Student: The target is a carrier domain-containing protein from Streptomyces, possibly just one domain of it, and the binder is a nanobody, numbered sequentially along its chain.

Target sequence: MTTGPLTGGTTEAGTTAADAAGPYPARIAELWSAALGTPVTAAGHDFFADGGDSFQAALATATVRREWGLEITVQLLIDHPVLREYAERVARLVDER

Starting nanobody: QVQLVESGGGVVQPGRSLRLSCAASGSISSFNIIGWYRQAPGKQRELVASIFVLQGRTNYADSVKGRFTISRDNSKNTMYLQMNSLKPEDTAVYYCYALYDYVVGVTDLGIDIYWGQGTQVTVSS

Predicted starting complex, target first:
Amino acid sequence: MTTGPLTGGTTEAGTTAADAAGPYPARIAELWSAALGTPVTAAGHDFFADGGDSFQAALATATVRREWGLEITVQLLIDHPVLREYAERVARLVDER
Amino acid sequence: QVQLVESGGGVVQPGRSLRLSCAASGSISSFNIIGWYRQAPGKQRELVASIFVLQGRTNYADSVKGRFTISRDNSKNTMYLQMNSLKPEDTAVYYCYALYDYVVGVTDLGIDIYWGQGTQVTVSS
């Protein structure tokens, strides 16, 4: 972990993909909150067990797809419905593209 | 294009059972999610039950848990909703649906949602 504030992580290609280096769980929680219409704040939030339906899942997926330019479908959310796990998978897919 | 046709609705007394069927013109194993919604007069359409097709996981609205069971027969391209212990509050038009999410490029939504025409279920004493 860097001990200093944001050294060098300001604007170039890797930074663009991370968009100011925000953590993926926090941004995805915002996108899920918008699709669900309720706040998502816990890393252990399960999209479906905690009230999400099929259409909200498709909306959330479309938003994440657009946010990071990913070739994902609703199946990713079905397979990894817990926020932390979903965010980890999204982060890996962004790194792999 | 996939067509979905519901059957099995009717008028029944409270406490009785009905089994709804939804026959698809194509393979139901190719969808991400299949299931049932319902809409009572003057209310919004609400989820009743669904299946995540690849995993086989089923989901239910709280109001029907323990009373309704969703299932499928892939060889017949048919899904079912067994509705036990029916209540007047279950009166609605029931719609089957299927959702297929695919990518047509990273900037385009690739979601196909297919709805049946609905079957009426009326529970009255």
């Amino acid at each position: 972990m860097t001990t200093g504030p944001l050294t060098g992580g300001t604007t170039e290609a890797g930074t663009t993909a991370a968009d100011a280096a925000g953590p993926y769980p926090a941004r995805i929680a915002e996108l899920w909150s918008a699709a669900l219409g309720t706040p998502v704040t816990a890393a252990g939030h399960d999209f479906f067990a905690d009230g999400g339906d099929s259409f909200q899942a498709a909306l959330a997926t479309a938003t994440v797809r657009r946010e990071w330019g990913l070739e994902i479908t609703v199946q990713l959310l079905i397979d990894h419905p817990v926020l932390r796990e979903y965010a980890e998978r999204v982060a890996r897919l962004v790194d792999e593209r | 294009q996939v067509q979905l046709v519901e059957s099995g609705g009717g008028v029944v007394q409270p406490g009785r059972s009905l089994r709804l069927s939804c026959a698809a013109s194509g393979s139901i194993s190719s969808f991400n999610i299949i299931g049932w919604y319902r809409q009572a007069p003057g209310k919004q359409r609400e989820l009743v039950a669904s299946i995540f097709v690849l995993q086989g996981r089923t989901n239910y609205a709280d109001s029907v848990k323990g009373r309704f069971t969703i299932s499928r027969d892939n060889s017949k391209n048919t899904m079912y909703l067994q509705m036990n212990s029916l209540k007047p509050e279950d009166t609605a038009v029931y719609y089957c649906y299927a959702l297929y999410d695919y990518v047509v490029g990273v900037t385009d939504l690739g979601i196909d949602i297919y709805w049946g025409q609905g079957t009426q279920v009326t529970v009255s004493s």

Where is the site?

Tutor: It spans the target's helical residues S54, F55, A58, A62, R65, V74, Q75 and I78, with loop residues including F48 and G69 to T73. All structures and outcomes here are computed, so real binding may differ.

Student: Is the candidate with binder mutations F52E and D101S expected to keep, gain or lose binding?

Tutor: It is likely to lose a great deal, and no reliable pose emerges. In the parent sequence, F52 in CDR2 rests against the target's F48 and I78, while D101 in CDR3 forms a salt bridge with R65 and hydrogen-bonds to the V74 backbone. Glutamate probably suits that greasy patch poorly, and serine has no charge to offer R65.

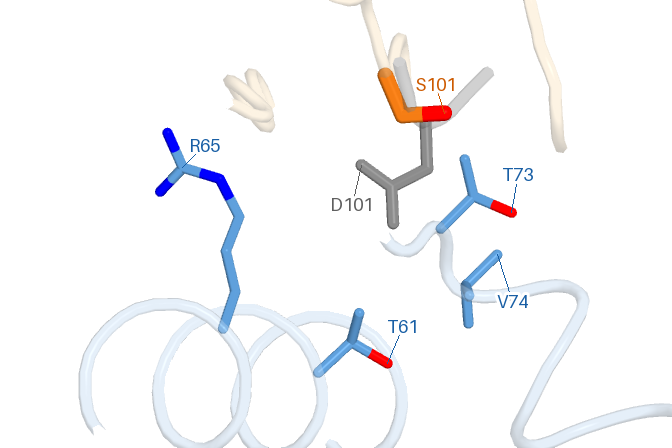
D101S beside target T61, R65, T73 and V74, with the old side chain gray, the new one orange and target residues blue. The close-ups each come from a single predicted structure, whose polar contacts are dashed; the description keeps to bonds found in a majority of the models.

Student: N32E with I33N: good idea or bad?

Tutor: Bad by prediction: binding drops steeply, with no dependable pose. In CDR1, N32 touches the target's V74 and hydrogen-bonds to Q75, and I33 lies against S54 and I78. Either the added charge or the lost hydrophobic contact could be responsible.

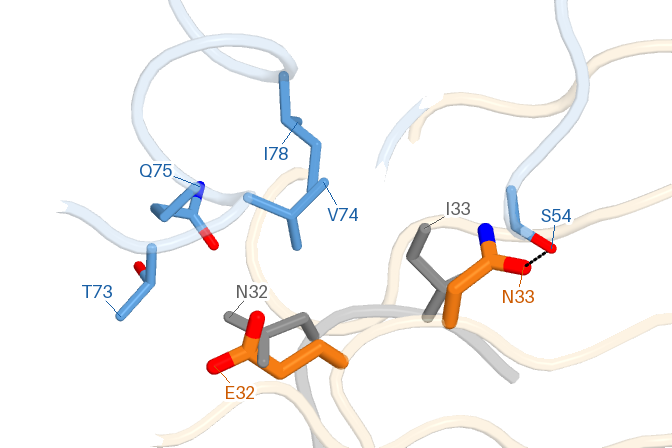
N32E and I33N near target S54, V74, Q75 and I78.

Student: How do Y102W, G105K and L109W change binding?

Tutor: They boost predicted binding, so this becomes the parent sequence. All lie in CDR3. L109 touches the target's A62, whereas the broader W109 also reaches R65, and binder V103 gains contact with T73. W102 only grazes T73, and K105 brushes E71 where glycine has no steady contact. The indole plausibly covers more helix, though the credit belongs to the set.

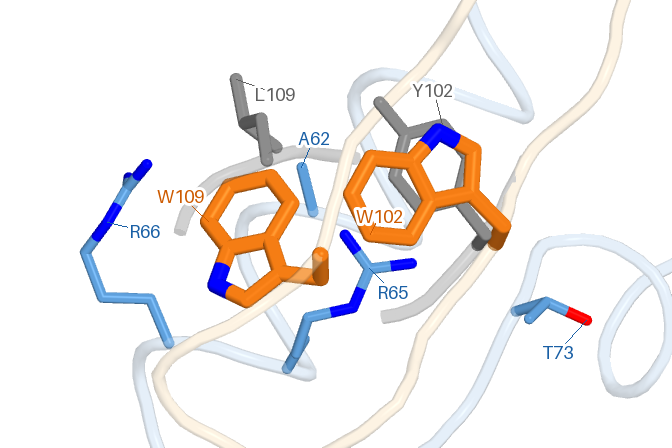
L109W and Y102W near target A62, R65 and T73, with the old binder laid onto the new pose.

Student: Summarise the consequence of Q55S and W109L.

Tutor: Greatly reduced binding in the model. Q55 in CDR2 hydrogen-bonds to the target's D79 and the I78 backbone, while the shorter serine makes no lasting contact. L109 keeps R65 but gives up A62, and binder L99 slips off S54. Either mutation could contribute.

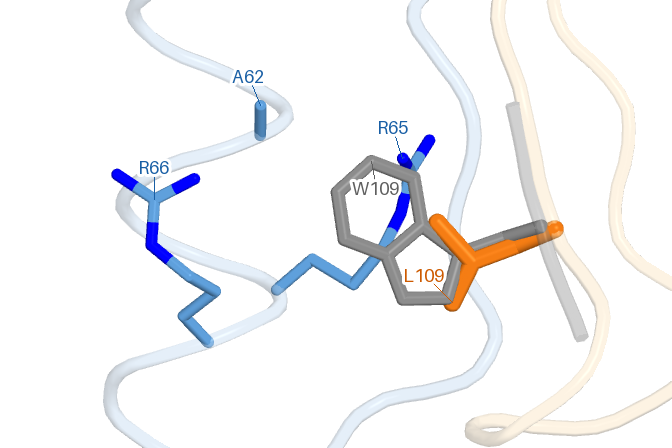
W109L beside target A62, R65 and R66.

Student: How do W102Y and W109L alter the interaction?

Tutor: The predicted interaction is sharply diminished. Residue 102 stays marginal, L109 again misses the target's A62, and binder V103 loses T73. Of the earlier mutations only K105 remains, which suggests that the gain needs one or both tryptophans.

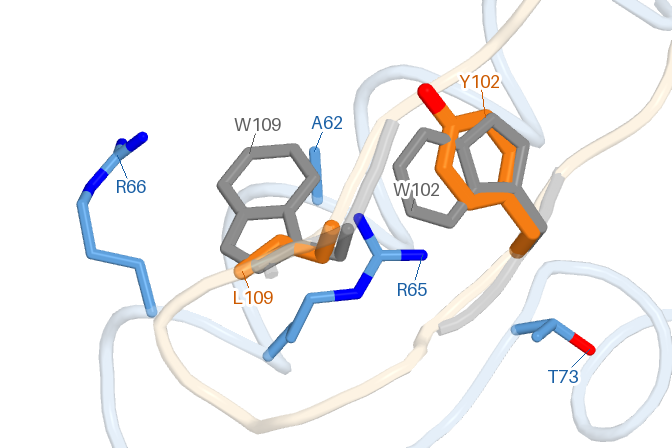
W109L and W102Y near target A62, R65 and T73.

Student: Should N32S with Q55K keep, gain or lose binding?

Tutor: It is likely to lose heavily, and the model finds no convincing pose. Both mutations remove amides that hydrogen-bond to the target, N32 to Q75 and Q55 to I78 and D79. Serine may be too short, and lysine could in principle pair with D79, but neither idea can be checked without a pose.

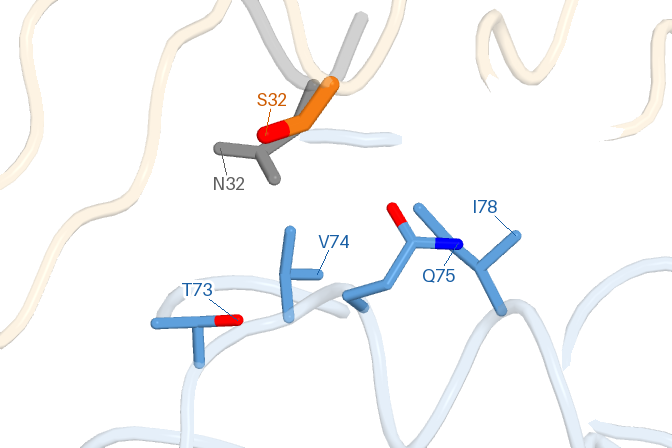
N32S near target T73, V74, Q75 and I78.

Student: L54V, R57K and D101M: good idea or bad?

Tutor: Bad; predicted affinity plunges and the pose is uncertain. The CDR2 mutations are conservative, at L54, which touches the target's Q75, and R57, which skims F48. Methionine, however, cannot reproduce D101's salt bridge to R65, making it my main suspect.

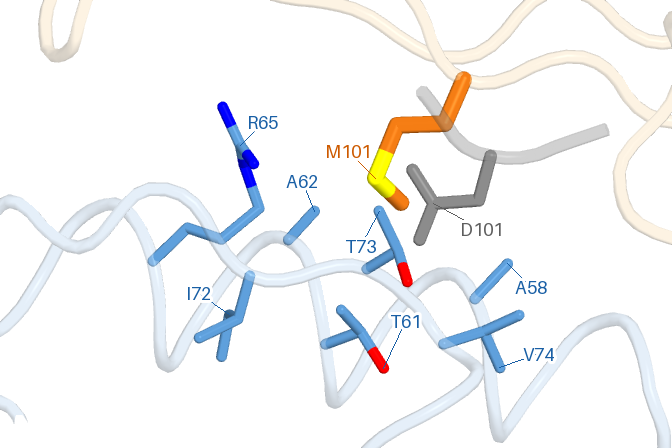
D101M among target residues including R65, T73 and V74.

Student: What do I33D and I113V do to binding?

Tutor: They boost it in the prediction, and both enter the parent sequence. D33 gives up isoleucine's contact with the target's I78 but hydrogen-bonds to S54, whose hydroxyl is a natural partner for a carboxylate. V113 in CDR3 still meets F55. Elsewhere in the binder, Y37 gains a hydrogen bond to D53, L99 reaches F55, and Y97 lets go of S54. So position 33 need not be hydrophobic.

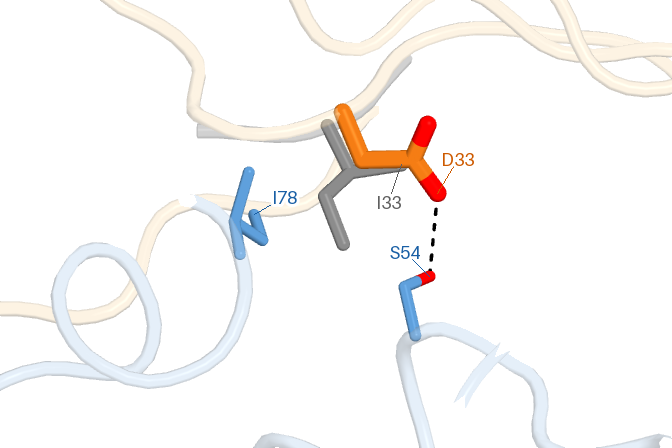
I33D beside target S54 and I78.

Student: Summarise the effect of L99R and V113I.

Tutor: Much weaker predicted binding, with no trustworthy pose. L99 in CDR3 sits against the target's S54 and F55, and V113 against F55. Isoleucine at 113 is compatible with the starting pose, so I suspect the long, charged arginine in a space that suits leucine.

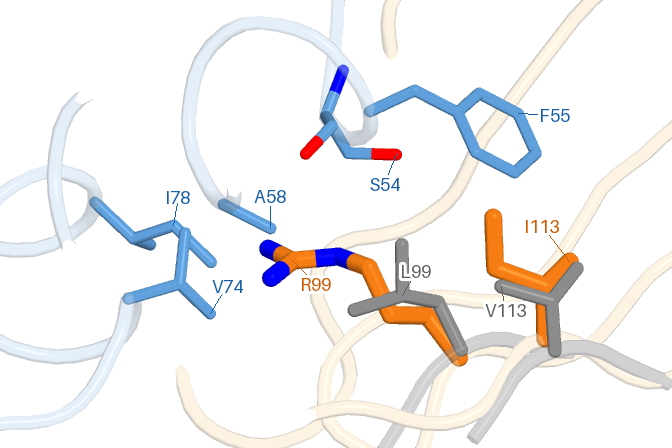
L99R and V113I near target S54, F55 and A58, with the variant laid onto the earlier design's pose.

Student: State how R57F and W109F alter the interaction.

Tutor: It is expected to be greatly diminished. F57 loses arginine's glancing contacts around the target's F48. F109 retains R65 but not A62, while binder I111 leaves A58 and Q55 leaves I78. A smaller aromatic ring may be unable to replace the indole, although R57F clouds the comparison.

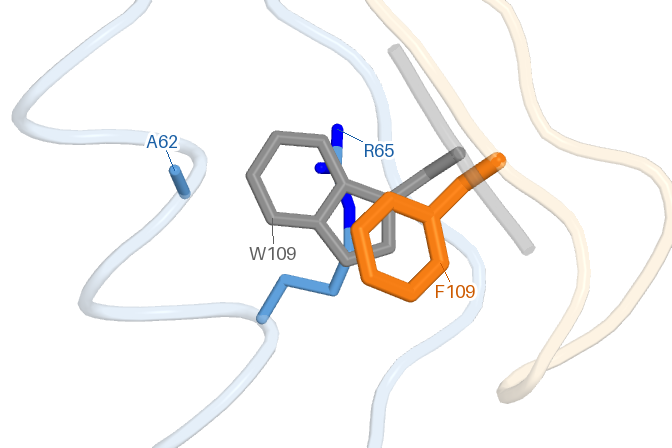
W109F beside target A62 and R65.

Student: Do L54R, W102L and V106S keep, gain or lose binding?

Tutor: They are likely to lose a lot. R54 keeps the target's Q75 and adds a salt bridge to D79, and L102 grazes T73 as tryptophan does. But S106 abandons valine's contact with G69 and L70. That lost nonpolar packing may matter, and a new salt bridge is no guarantee of improvement.

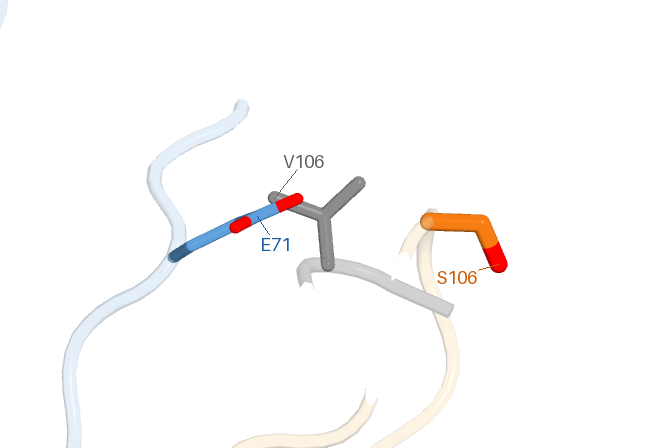
V106S near target E71, with the old binder laid onto the new pose.

Student: N32Y with L54M: good idea or bad?

Tutor: Bad, with a large fall in computed affinity. Y32 keeps the target's V74 and reaches I78 and the S54 backbone, but loses the hydrogen bond to Q75. M54 touches Q75 as leucine does. Binder Y37, Q55 and Y97 all lose interactions, so the bulky ring may be displacing the surrounding interface.

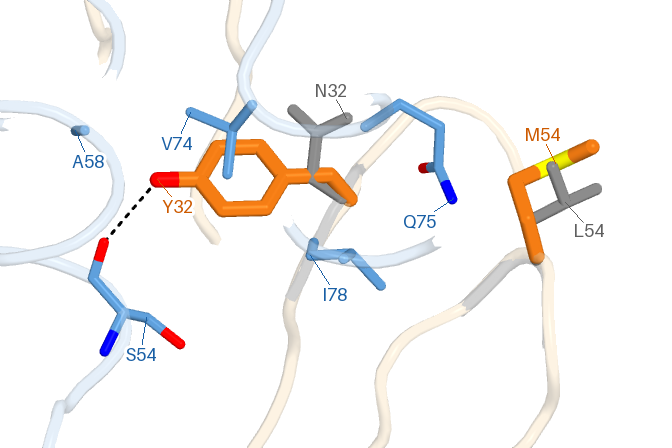
N32Y and L54M near target S54, V74, Q75 and I78.

Student: Briefly, how do Q55Y and V106H change binding?

Tutor: They erode predicted binding. Y55 merely brushes the target's D79, without glutamine's hydrogen bonds, while H106 keeps valine's contacts with G69 and L70. The visible loss is at 55, but a more polar residue at 106 could also cost something.

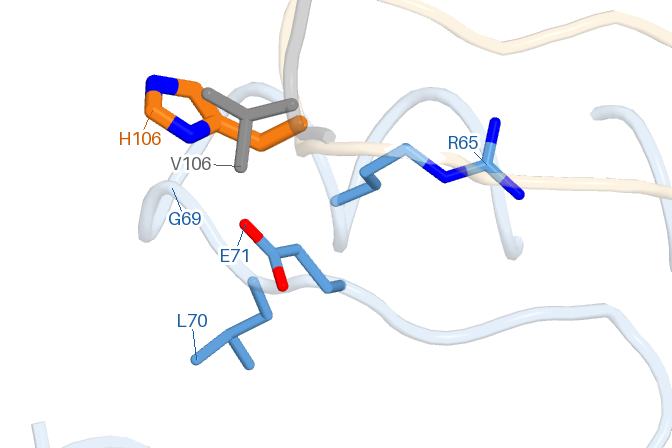
V106H beside target R65, G69, L70 and E71.

Student: And the consequence of Y97G with D101W?

Tutor: Severely reduced binding in the model, which cannot settle on a pose. Glycine removes the CDR3 ring lying against the target's F55, and tryptophan puts a large neutral group where aspartate pairs with R65. Every replacement of D101 so far accompanies an uncertain pose, though always alongside other mutations.

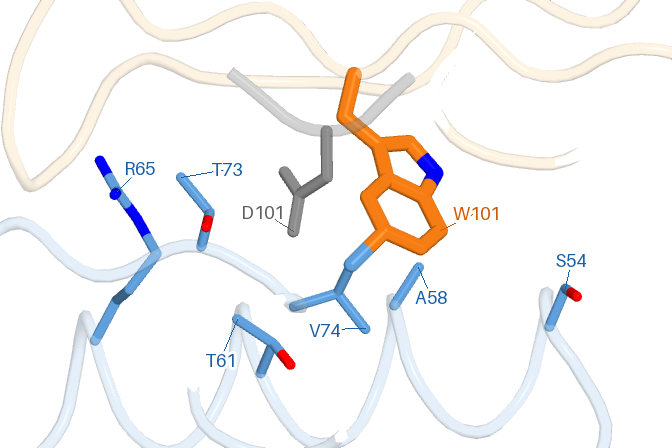
D101W among target residues including R65, T73 and V74.

Student: How do Q55P and Y97F alter the interaction?

Tutor: The modelled interaction is enhanced, and both are carried forward. F97 keeps the contact with the target's F55, shedding a hydroxyl that no longer bonds to S54. P55 has no steady target contact, but neighbouring L54 gains a backbone hydrogen bond to Q75. Proline may shape CDR2 favorably. Evidently Q55's hydrogen bonds are dispensable here, so their loss alone may not explain the earlier declines.

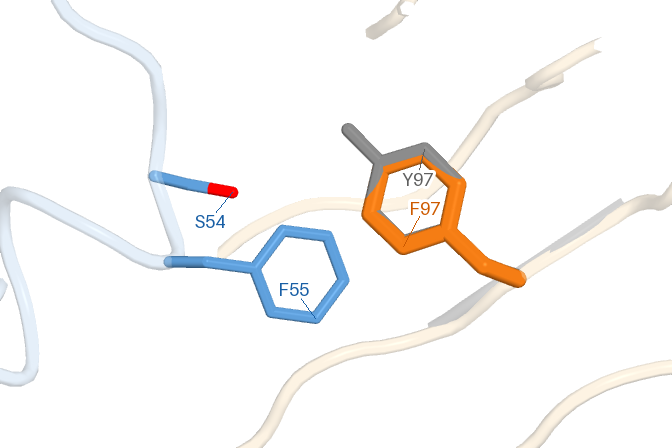
Y97F beside target S54 and F55.

Student: Is F52T with V113I expected to keep, gain or lose binding?

Tutor: It is likely to lose substantially. T52 still touches the target's I78 but no longer F48, while I113 stays on F55. Binder R57 gains a hydrogen bond to the I78 backbone, which apparently does not compensate. Threonine is probably too small to span the patch, though V113I may contribute.

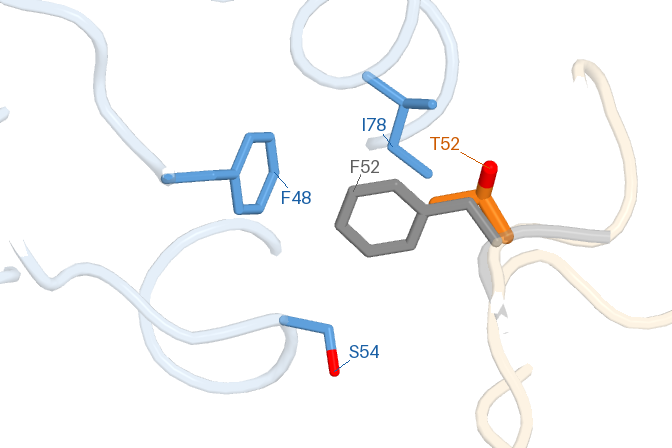
F52T near target F48, S54 and I78.

Student: Which design comes out best overall?

Tutor: The one carrying I33D, Q55P, Y97F, Y102W, G105K, L109W and I113V. Its predicted binding is far better than the start's, and its interface is modelled with confidence.

Final sequence: QVQLVESGGGVVQPGRSLRLSCAASGSISSFNDIGWYRQAPGKQRELVASIFVLPGRTNYADSVKGRFTISRDNSKNTMYLQMNSLKPEDTAVYYCFALYDWVVKVTDWGIDVYWGQGTQVTVSS

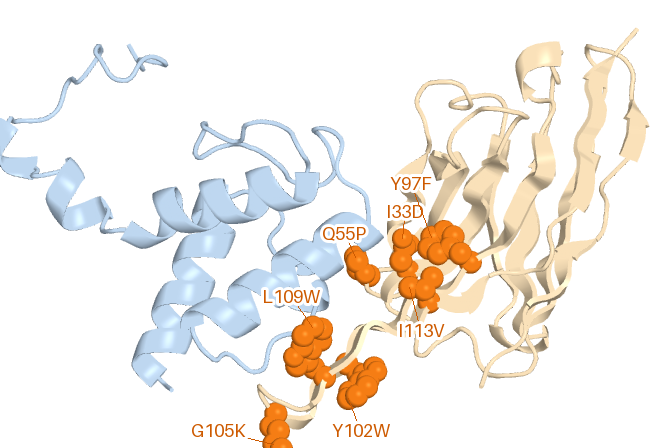
The whole final complex, with the target pale blue, the binder pale orange and side chains that differ from the start as orange spheres.

Student: What does this target want from a binder?

Tutor: The predictions favor hydrophobic and aromatic cover for the target's F55, supplied by binder Y37, F97, L99, V113 and W115. They also favor tryptophan at 109 across A62 and R65, phenylalanine at 52 across F48 and I78, and nonpolar residues at 111 and 106, against A58 and the G69 loop. The preferred polar partners are aspartate at 101 for R65 and the V74 backbone, aspartate at 33 for S54, and asparagine at 32 for Q75, with proline at 55 possibly helping the neighbouring backbone reach Q75.

They disfavor losing the acid at 101, shrinking 52 or 109, placing charge at 52 or 99, and adding bulk at 32. Since every candidate combines mutations, each single-position preference remains an inference.